Scientist: The target is the bacterial FAD assembly factor SdhE: MPQPETSERRKRLLHRSRYRGCLEADILLGRFAAAHLPAFDDRLLDQFEALLEEPDVDILAWVTGRLPVPARHDNDVMHLLRRFRPAG

The starting nanobody is: EVQLVESGGGVVQPGGSLRLSCAASGSIDGVLMRAWYRQAPGKQRELVALIAFGGYTESADSVKGRFTISRVNAKDTVYLQMNSLRPEDTALYYCYMTLIGDYGVDEYWGQGTLVTVSS

This is the structural model for those sequences.
Amino acid sequence: MPQPETSERRKRLLHRSRYRGCLEADILLGRFAAAHLPAFDDRLLDQFEALLEEPDVDILAWVTGRLPVPARHDNDVMHLLRRFRPAG
Amino acid sequence: EVQLVESGGGVVQPGGSLRLSCAASGSIDGVLMRAWYRQAPGKQRELVALIAFGGYTESADSVKGRFTISRVNAKDTVYLQMNSLRPEDTALYYCYMTLIGDYGVDEYWGQGTLVTVSS
């Protein structure tokens, strides 16, 4: 993919992470995206984009352990997200 | 059912300090956020400070540097340390918590504890 498209993809994903309309998801996903997106390769970007398509309730349930992580998201991005400790 | 009980409110002189406590009772699973809100007479309820999943904390600009939210024992109790209190901090302070439930984010509010800053 062209370099400008990858940069625009990261901007779009950061925006989608920060402005979901659920405060808890905005904080978790927005801060995760800010910390990690600059270093994600295309594979990790694909995994993250697929995760962001899910409802906030489901994402939050998987991250907190309330529900088991589904096989389609049992991947490196989910592993990173579940271990993420944003600085205060 | 989760219940939130605040304590530590009272009357204090300007420049003084108070520490609010919020205890959560019941089985707490899936906590997403704990927070303090306040509502002064004639004003809308506003966020004062939060502590989110993973330990991230944030305070409103109006109290930044003066108020600190903290958690000592896992998910049971949160505190709001209020230093350098001003008359404009006079308000009813509410403890707030969200959990992930089966059908969305469940919200819980305490009944409030009054803080009055006056001579």
């Amino acid at each position: 993919m062209p370099q400008p498209e990858t940069s625009e993809r990261r901007k779009r994903l950061l925006h989608r992470s920060r402005y979901r309309g659920c405060l808890e998801a905005d904080i978790l996903l927005g801060r995760f995206a800010a910390a990690h997106l600059p270093a994600f390769d295309d594979r990790l970007l694909d995994q993250f984009e697929a995760l962001l398509e899910e409802p906030d309730v489901d994402i939050l349930a998987w991250v907190t352990g309330r529900l088991p992580v589904p096989a389609r998201h049992d991947n490196d991005v989910m592993h990173l997200l579940r271990r993420f400790r944003p600085a205060g | 059912e989760v219940q939130l009980v605040e304590s530590g409110g009272g009357v204090v002189q300007p420049g003084g300090s108070l520490r609010l406590s919020c205890a959560a009772s019941g089985s707490i699973d899936g906590v997403l956020m704990r927070a303090w809100y306040r509502q002064a007479p004639g004003k809308q309820r506003e966020l004062v400070a939060l502590i989110a999943f993973g330990g991230y904390t944030e305070s409103a600009d109006s109290v930044k540097g003066r108020f600190t939210i903290s958690r000592v024992n896992a998910k049971d109790t949160v505190y709001l340390q209020m230093n350098s209190l001003r008359p404009e901090d006079t308000a009813l302070y509410y403890c707030y918590m969200t959990l992930i439930g089966d059908y969305g984010v469940d919200e819980y509010w305490g009944q409030g504890t009054l803080v009055t800053v006056s001579s």

Where do they meet?

Colleague: Numbering each chain sequentially, without an antibody scheme, the site includes target helix residues L23, E24, I27, L28, R31, V57, L60, A61, V63 and T64, plus loop residues R66 and F84 to P86. All structures and binding outcomes here are computed, with no experiments behind them.

Scientist: Which binds more strongly, the start or a design with G30D, F53Y and G54L?

Colleague: The start, by prediction. Its F53, in CDR2, rests against target V63 and T64, while both glycines only graze the surface. The variant cannot be placed reliably, so contacts cannot identify a culprit.

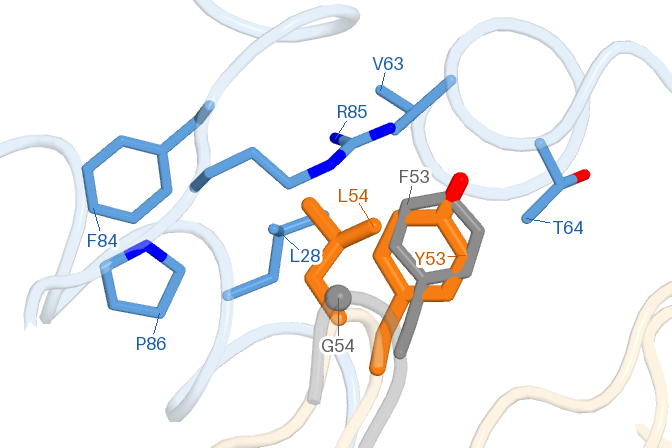
F53Y and G54L near target V63, T64 and R85, with old side chains gray, new ones orange and target residues blue. Throughout, dashed lines are the polar contacts of just the one model drawn; the description keeps to bonds found in a majority of the models.

Scientist: D29E, A52F and I100Q: stronger or weaker?

Colleague: Predicted far weaker. Originally, binder A52 meets target I27, and I100 in CDR3 lies against target V57, L60, A61 and R66. Polar glutamine may suit that largely hydrophobic patch poorly, but there is no dependable pose to check.

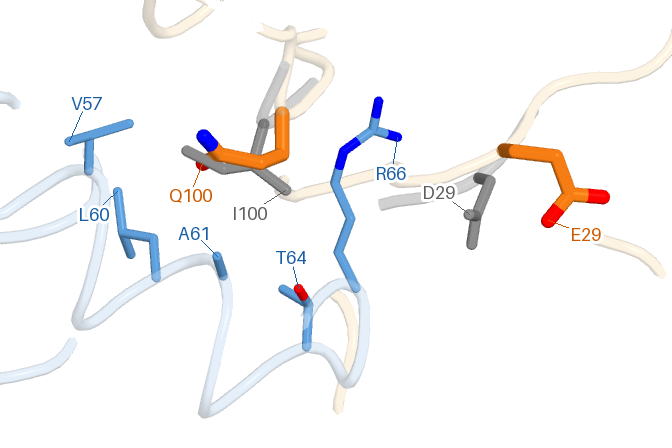
I100Q and D29E with target V57, L60, A61 and R66.

Scientist: True or false: the T98S design binds less tightly than the start.

Colleague: False; it is predicted to bind more tightly and becomes the current lead. Losing a methyl group in CDR3 preserves the hydrogen bond to target E24, and binder Y96 gains one too. The smaller residue may leave that carboxylate more room.

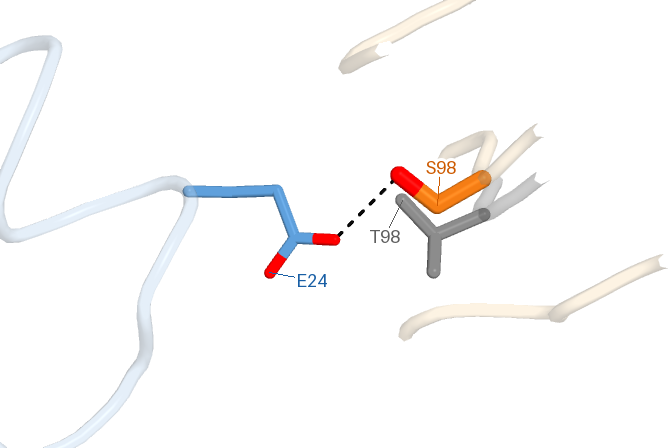
T98S beside target E24.

Scientist: Do F53Y, G54A and S98N make the current lead a weaker binder?

Colleague: Yes, much weaker in the prediction. They alter the ring against target V63 and T64, the glycine near target F84 and the serine bonded to target E24. No trustworthy arrangement emerges, leaving the cause open.

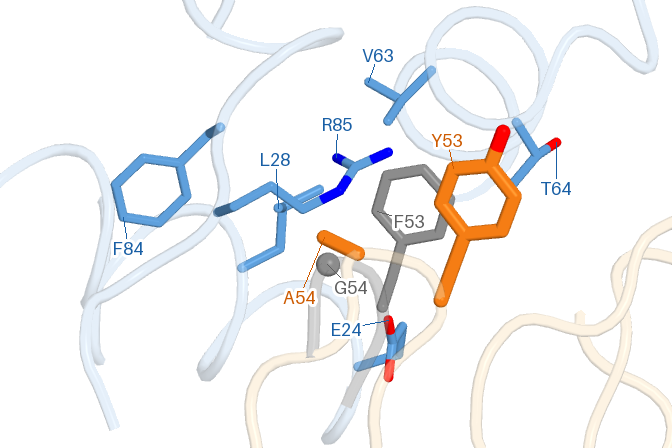
F53Y and G54A with target V63, T64 and F84.

Scientist: How does a design with Y56W, S98F and I100V rank against the current lead?

Colleague: The lead is expected to bind far more strongly. Its Y56 hydrogen-bonds to target R31, and its S98 to target E24. Phenylalanine might crowd that glutamate, though the variant's placement is uncertain.

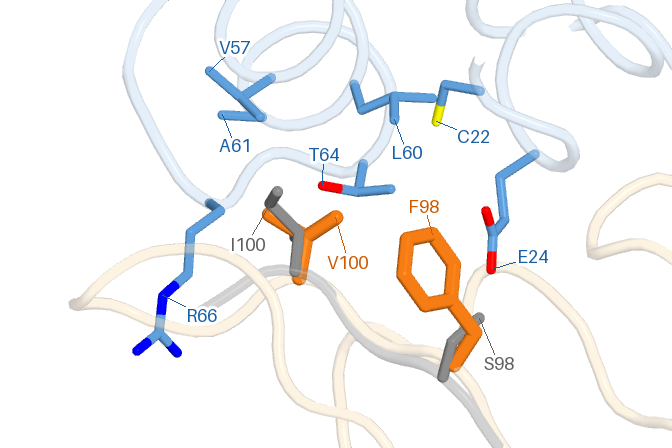
I100V and S98F laid onto the earlier design's pose, with target E24, L60 and R66.

Scientist: Pick the word for G30H, G54Y and I100Q: stronger or weaker?

Colleague: Weaker, by a large computed margin. Two glycines at the edge of contact become bulky, and the side chain on target L60 and A61 turns polar. Both I100Q designs lack a credible pose, but neither isolates that mutation.

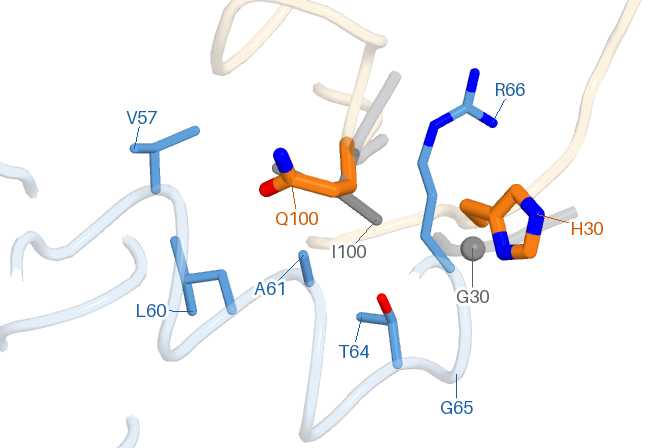
I100Q and G30H with target L60, A61, T64 and R66.

Scientist: With Y96K and G101E, is binding less tight?

Colleague: Yes, as modelled. Binder E101 gains a salt bridge to target R66, but K96 hardly reaches target E24, where tyrosine made a hydrogen bond. The new charge pair apparently does not make up the difference.

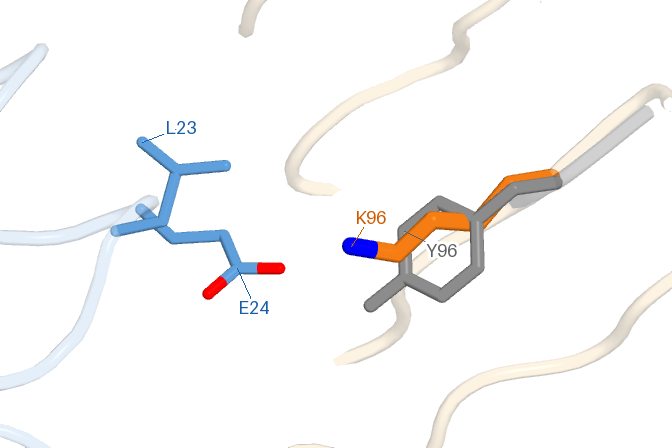
Y96K with target L23 and E24.

Scientist: True or false: A52L, G54N and I100L weaken binding.

Colleague: False; predicted binding strengthens, and all three carry forward. Binder L52 covers target I27 and L28, where alanine only brushed I27, and N54 hydrogen-bonds to the backbone of target F84. Binder L100 keeps the hydrophobic patch and bonds through its backbone to target R66, which also pairs with binder D29. Any of these could contribute.

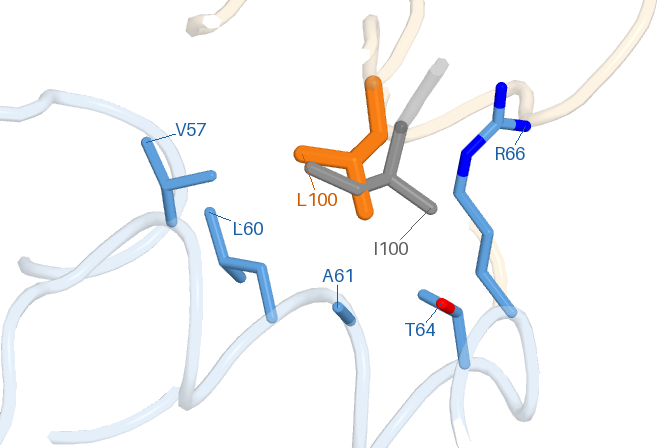
I100L with target L60, A61 and R66.

Scientist: Which binds more strongly, the current lead or its G30N variant?

Colleague: Neither; the predictions look equivalent, so the lead stays. In CDR1, N30 settles against target R66, and binder G101 gains a backbone hydrogen bond there, but binder D29 loses its salt bridge. These may cancel.

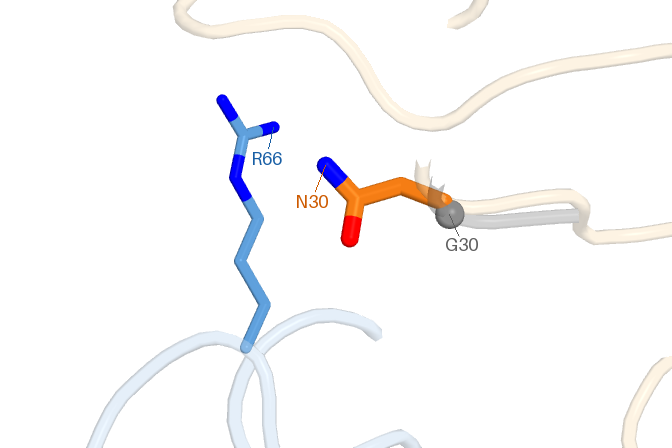
G30N beside target R66.

Scientist: Y56V with G104K: stronger or weaker?

Colleague: Stronger, by prediction, making this the current lead. Valine gives up tyrosine's hydrogen bond to target R31 and its contact with target I27, but the binder's T57 backbone and E58 take over those respective roles. Binder Y96 loses its bond to target E24, and position 104 still only skims target V57. CDR2 may fit better, although neither mutation is isolated.

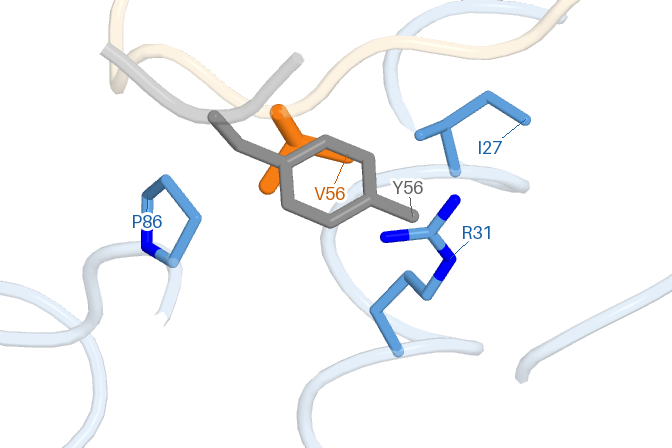
Y56V with target I27, R31 and P86.

Scientist: True or false: the S98K design binds less tightly.

Colleague: True, as computed. Lysine replaces serine's hydrogen bond with a salt bridge to target E24, while binder M33 loses contact with that glutamate. The long side chain may fit poorly despite its complementary charge.

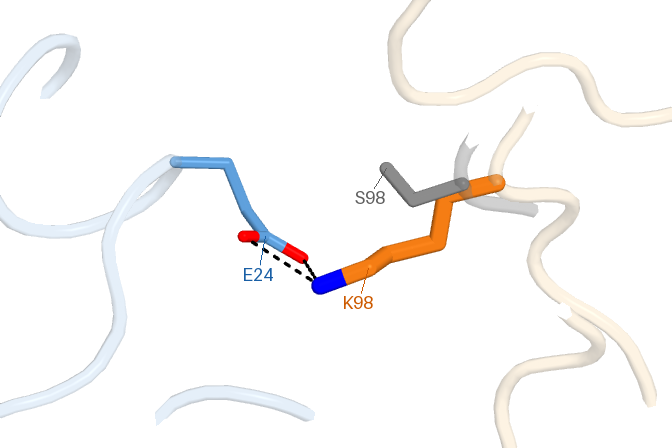
S98K beside target E24.

Scientist: Do F53L and K104E make a weaker binder?

Colleague: Yes, predicted binding falls sharply. Binder F53 spans target L28, V63 and T64, whereas leucine merely grazes T64. Position 104 stays peripheral, so losing the ring is the likelier cause, though the charge reversal could matter.

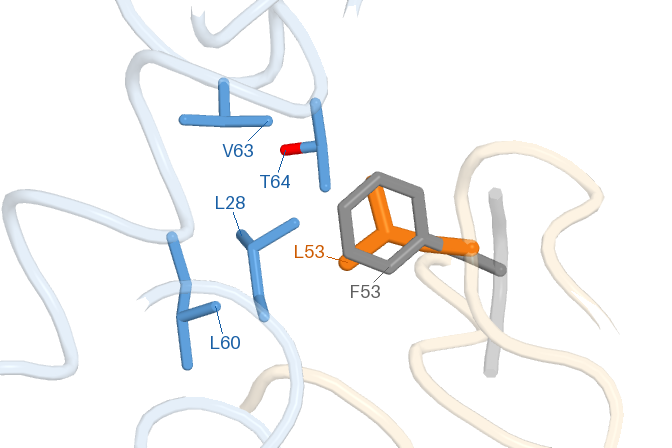
F53L with target L28, V63 and T64.

Scientist: Rank the design with G30N, M33A and E107K against the current lead.

Colleague: The variant is predicted stronger and takes the lead. Binder N30 leans on target R66. A33 gives up methionine's packing against target L23 and E24, while binder Y96 regains its bond to E24 and binder L100 loses its backbone bond to R66. K107 makes no lasting contact but replaces an acid earlier seen near target E24. Since G30N alone was neutral on an earlier lead, more room or less repulsion around E24 is a plausible explanation.

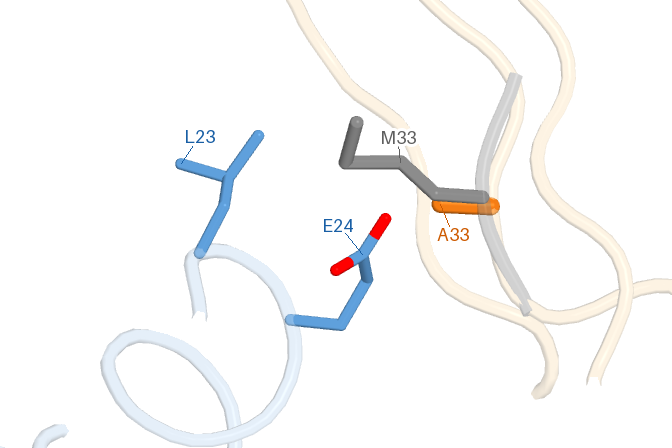
M33A with target L23 and E24.

Scientist: Is binding stronger or weaker with L32F and L100V?

Colleague: Weaker, in the model. F32 in CDR1 adds target L28 and T64 to its contacts, but binder F53 loses L28, and binder L52 loses target E24. V100 keeps leucine's partners. The added ring may displace useful neighbours, though the shorter valine could also cost something.

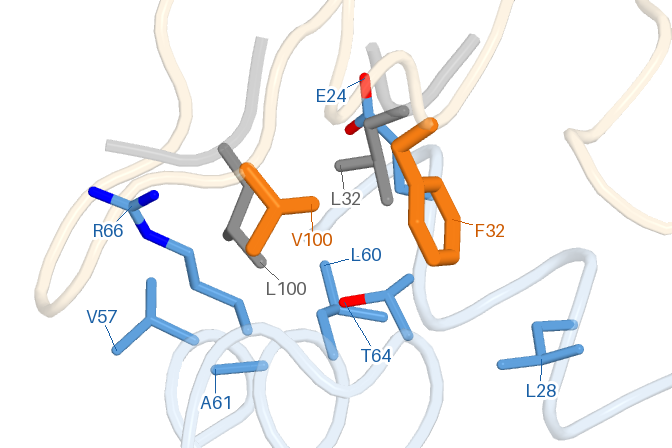
L100V and L32F with target E24, L28, L60 and A61.

Scientist: Does a design with L52S, F53Y and Y103L bind less tightly?

Colleague: It is predicted to. S52 largely abandons leucine's contacts with target E24, I27 and L28, and Y53 retains only target T64. Binder position 103 remains marginal. The loss probably reflects poorer hydrophobic coverage by CDR2.

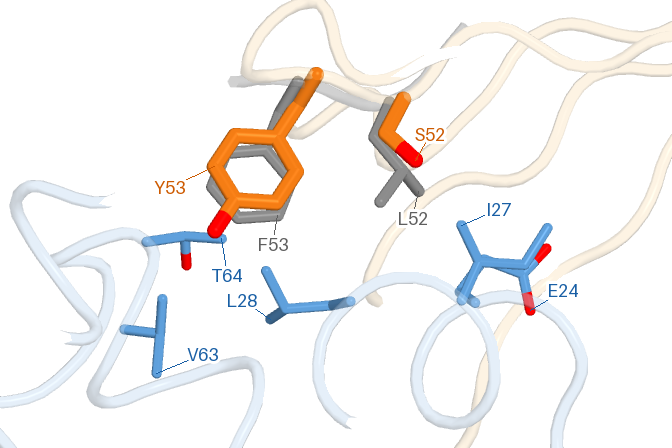
F53Y and L52S with target I27, L28, V63 and T64.

Scientist: True or false: A33L, L52F and G101R weaken the binder.

Colleague: True, with a large predicted drop. L33 reaches target L23 and E24, and F52 trades E24 for target P86. Meanwhile binder L50 loses target L23 and I27, and binder F53 loses target L28. R101 adds little contact. Extra bulk seems to disturb the existing fit.

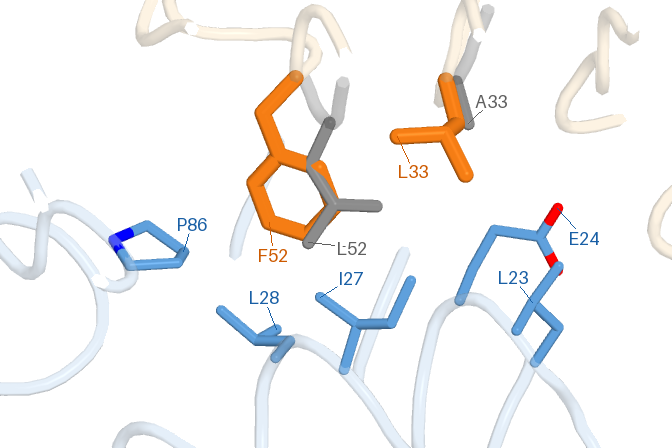
L52F and A33L with target L23, E24, I27, L28 and P86.

Scientist: Which binds more strongly, the current lead or a design with E58D and S98G?

Colleague: Neither; they are computed to be about equal, and the lead stays. D58 keeps target I27 but loses the salt bridge to target R31. G98 loses the hydrogen bond to target E24, which binder A33 now contacts. Neither polar link appears indispensable.

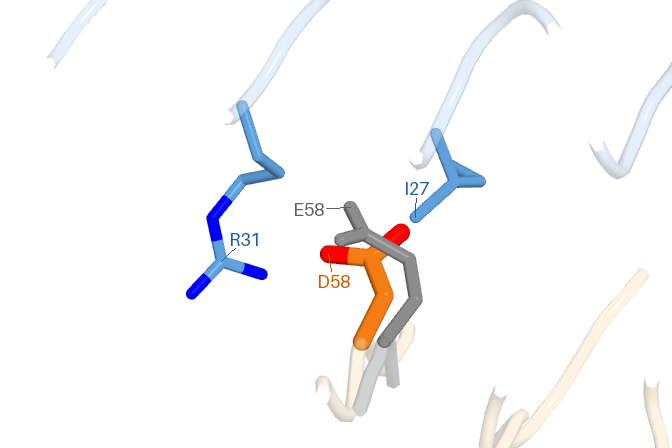
E58D with target I27 and R31.

Scientist: L52K and N54Y: stronger or weaker?

Colleague: Far weaker, by prediction. K52 leaves target I27 and L28 and brings positive charge near target R31. Both new residues hydrogen-bond to the backbone of target P86, but the bond to target F84 disappears. Lost packing and repulsion probably outweigh the gains.

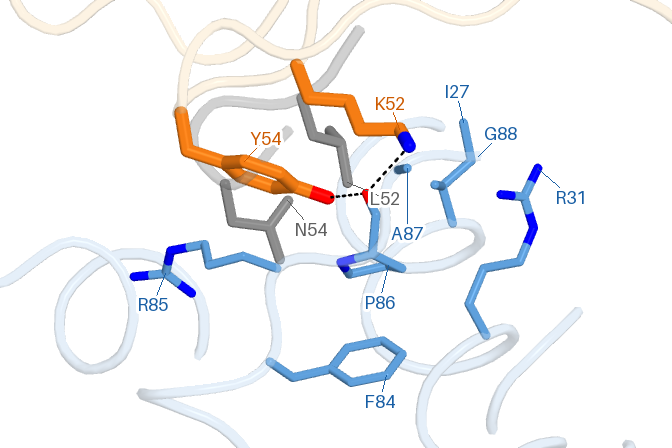
L52K and N54Y with target I27, R31, F84 and P86.

Scientist: Which design is best overall?

Colleague: The one carrying G30N, M33A, A52L, G54N, Y56V, T98S, I100L, G104K and E107K. It has a confidently modelled interface and is predicted to bind far better than the start: EVQLVESGGGVVQPGGSLRLSCAASGSIDNVLARAWYRQAPGKQRELVALILFNGVTESADSVKGRFTISRVNAKDTVYLQMNSLRPEDTALYYCYMSLLGDYKVDKYWGQGTLVTVSS

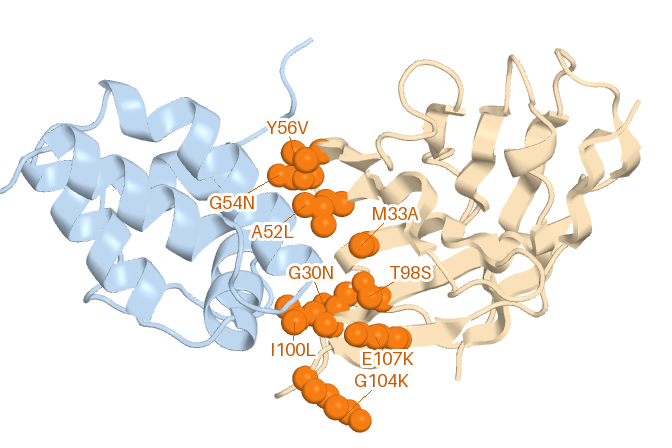
The final complex, with the target pale blue, the binder pale orange and side chains differing from the start as orange spheres.

Scientist: What does this target want from a binder?

Colleague: The predictions favor a fitted hydrophobic core: binder L50 and L52 over target L23, I27 and L28, binder F53 reaching target V63 and T64, and binder L32 and L100 on target L60. Around target E24, they favor small residues at binder 98 and possibly 33, with Y96 donating a hydrogen bond. At the rim, binder N54 bonds to the backbone of target F84, binder V56 to E58 meet target R31, and binder D102 pairs with target R66.

They disfavor designs with bulk at binder 98, polar or aromatic residues at 52, replacements for F53, or glutamine at 100, though most of that evidence comes from combined mutations. An added salt bridge alone is no assurance of stronger predicted binding.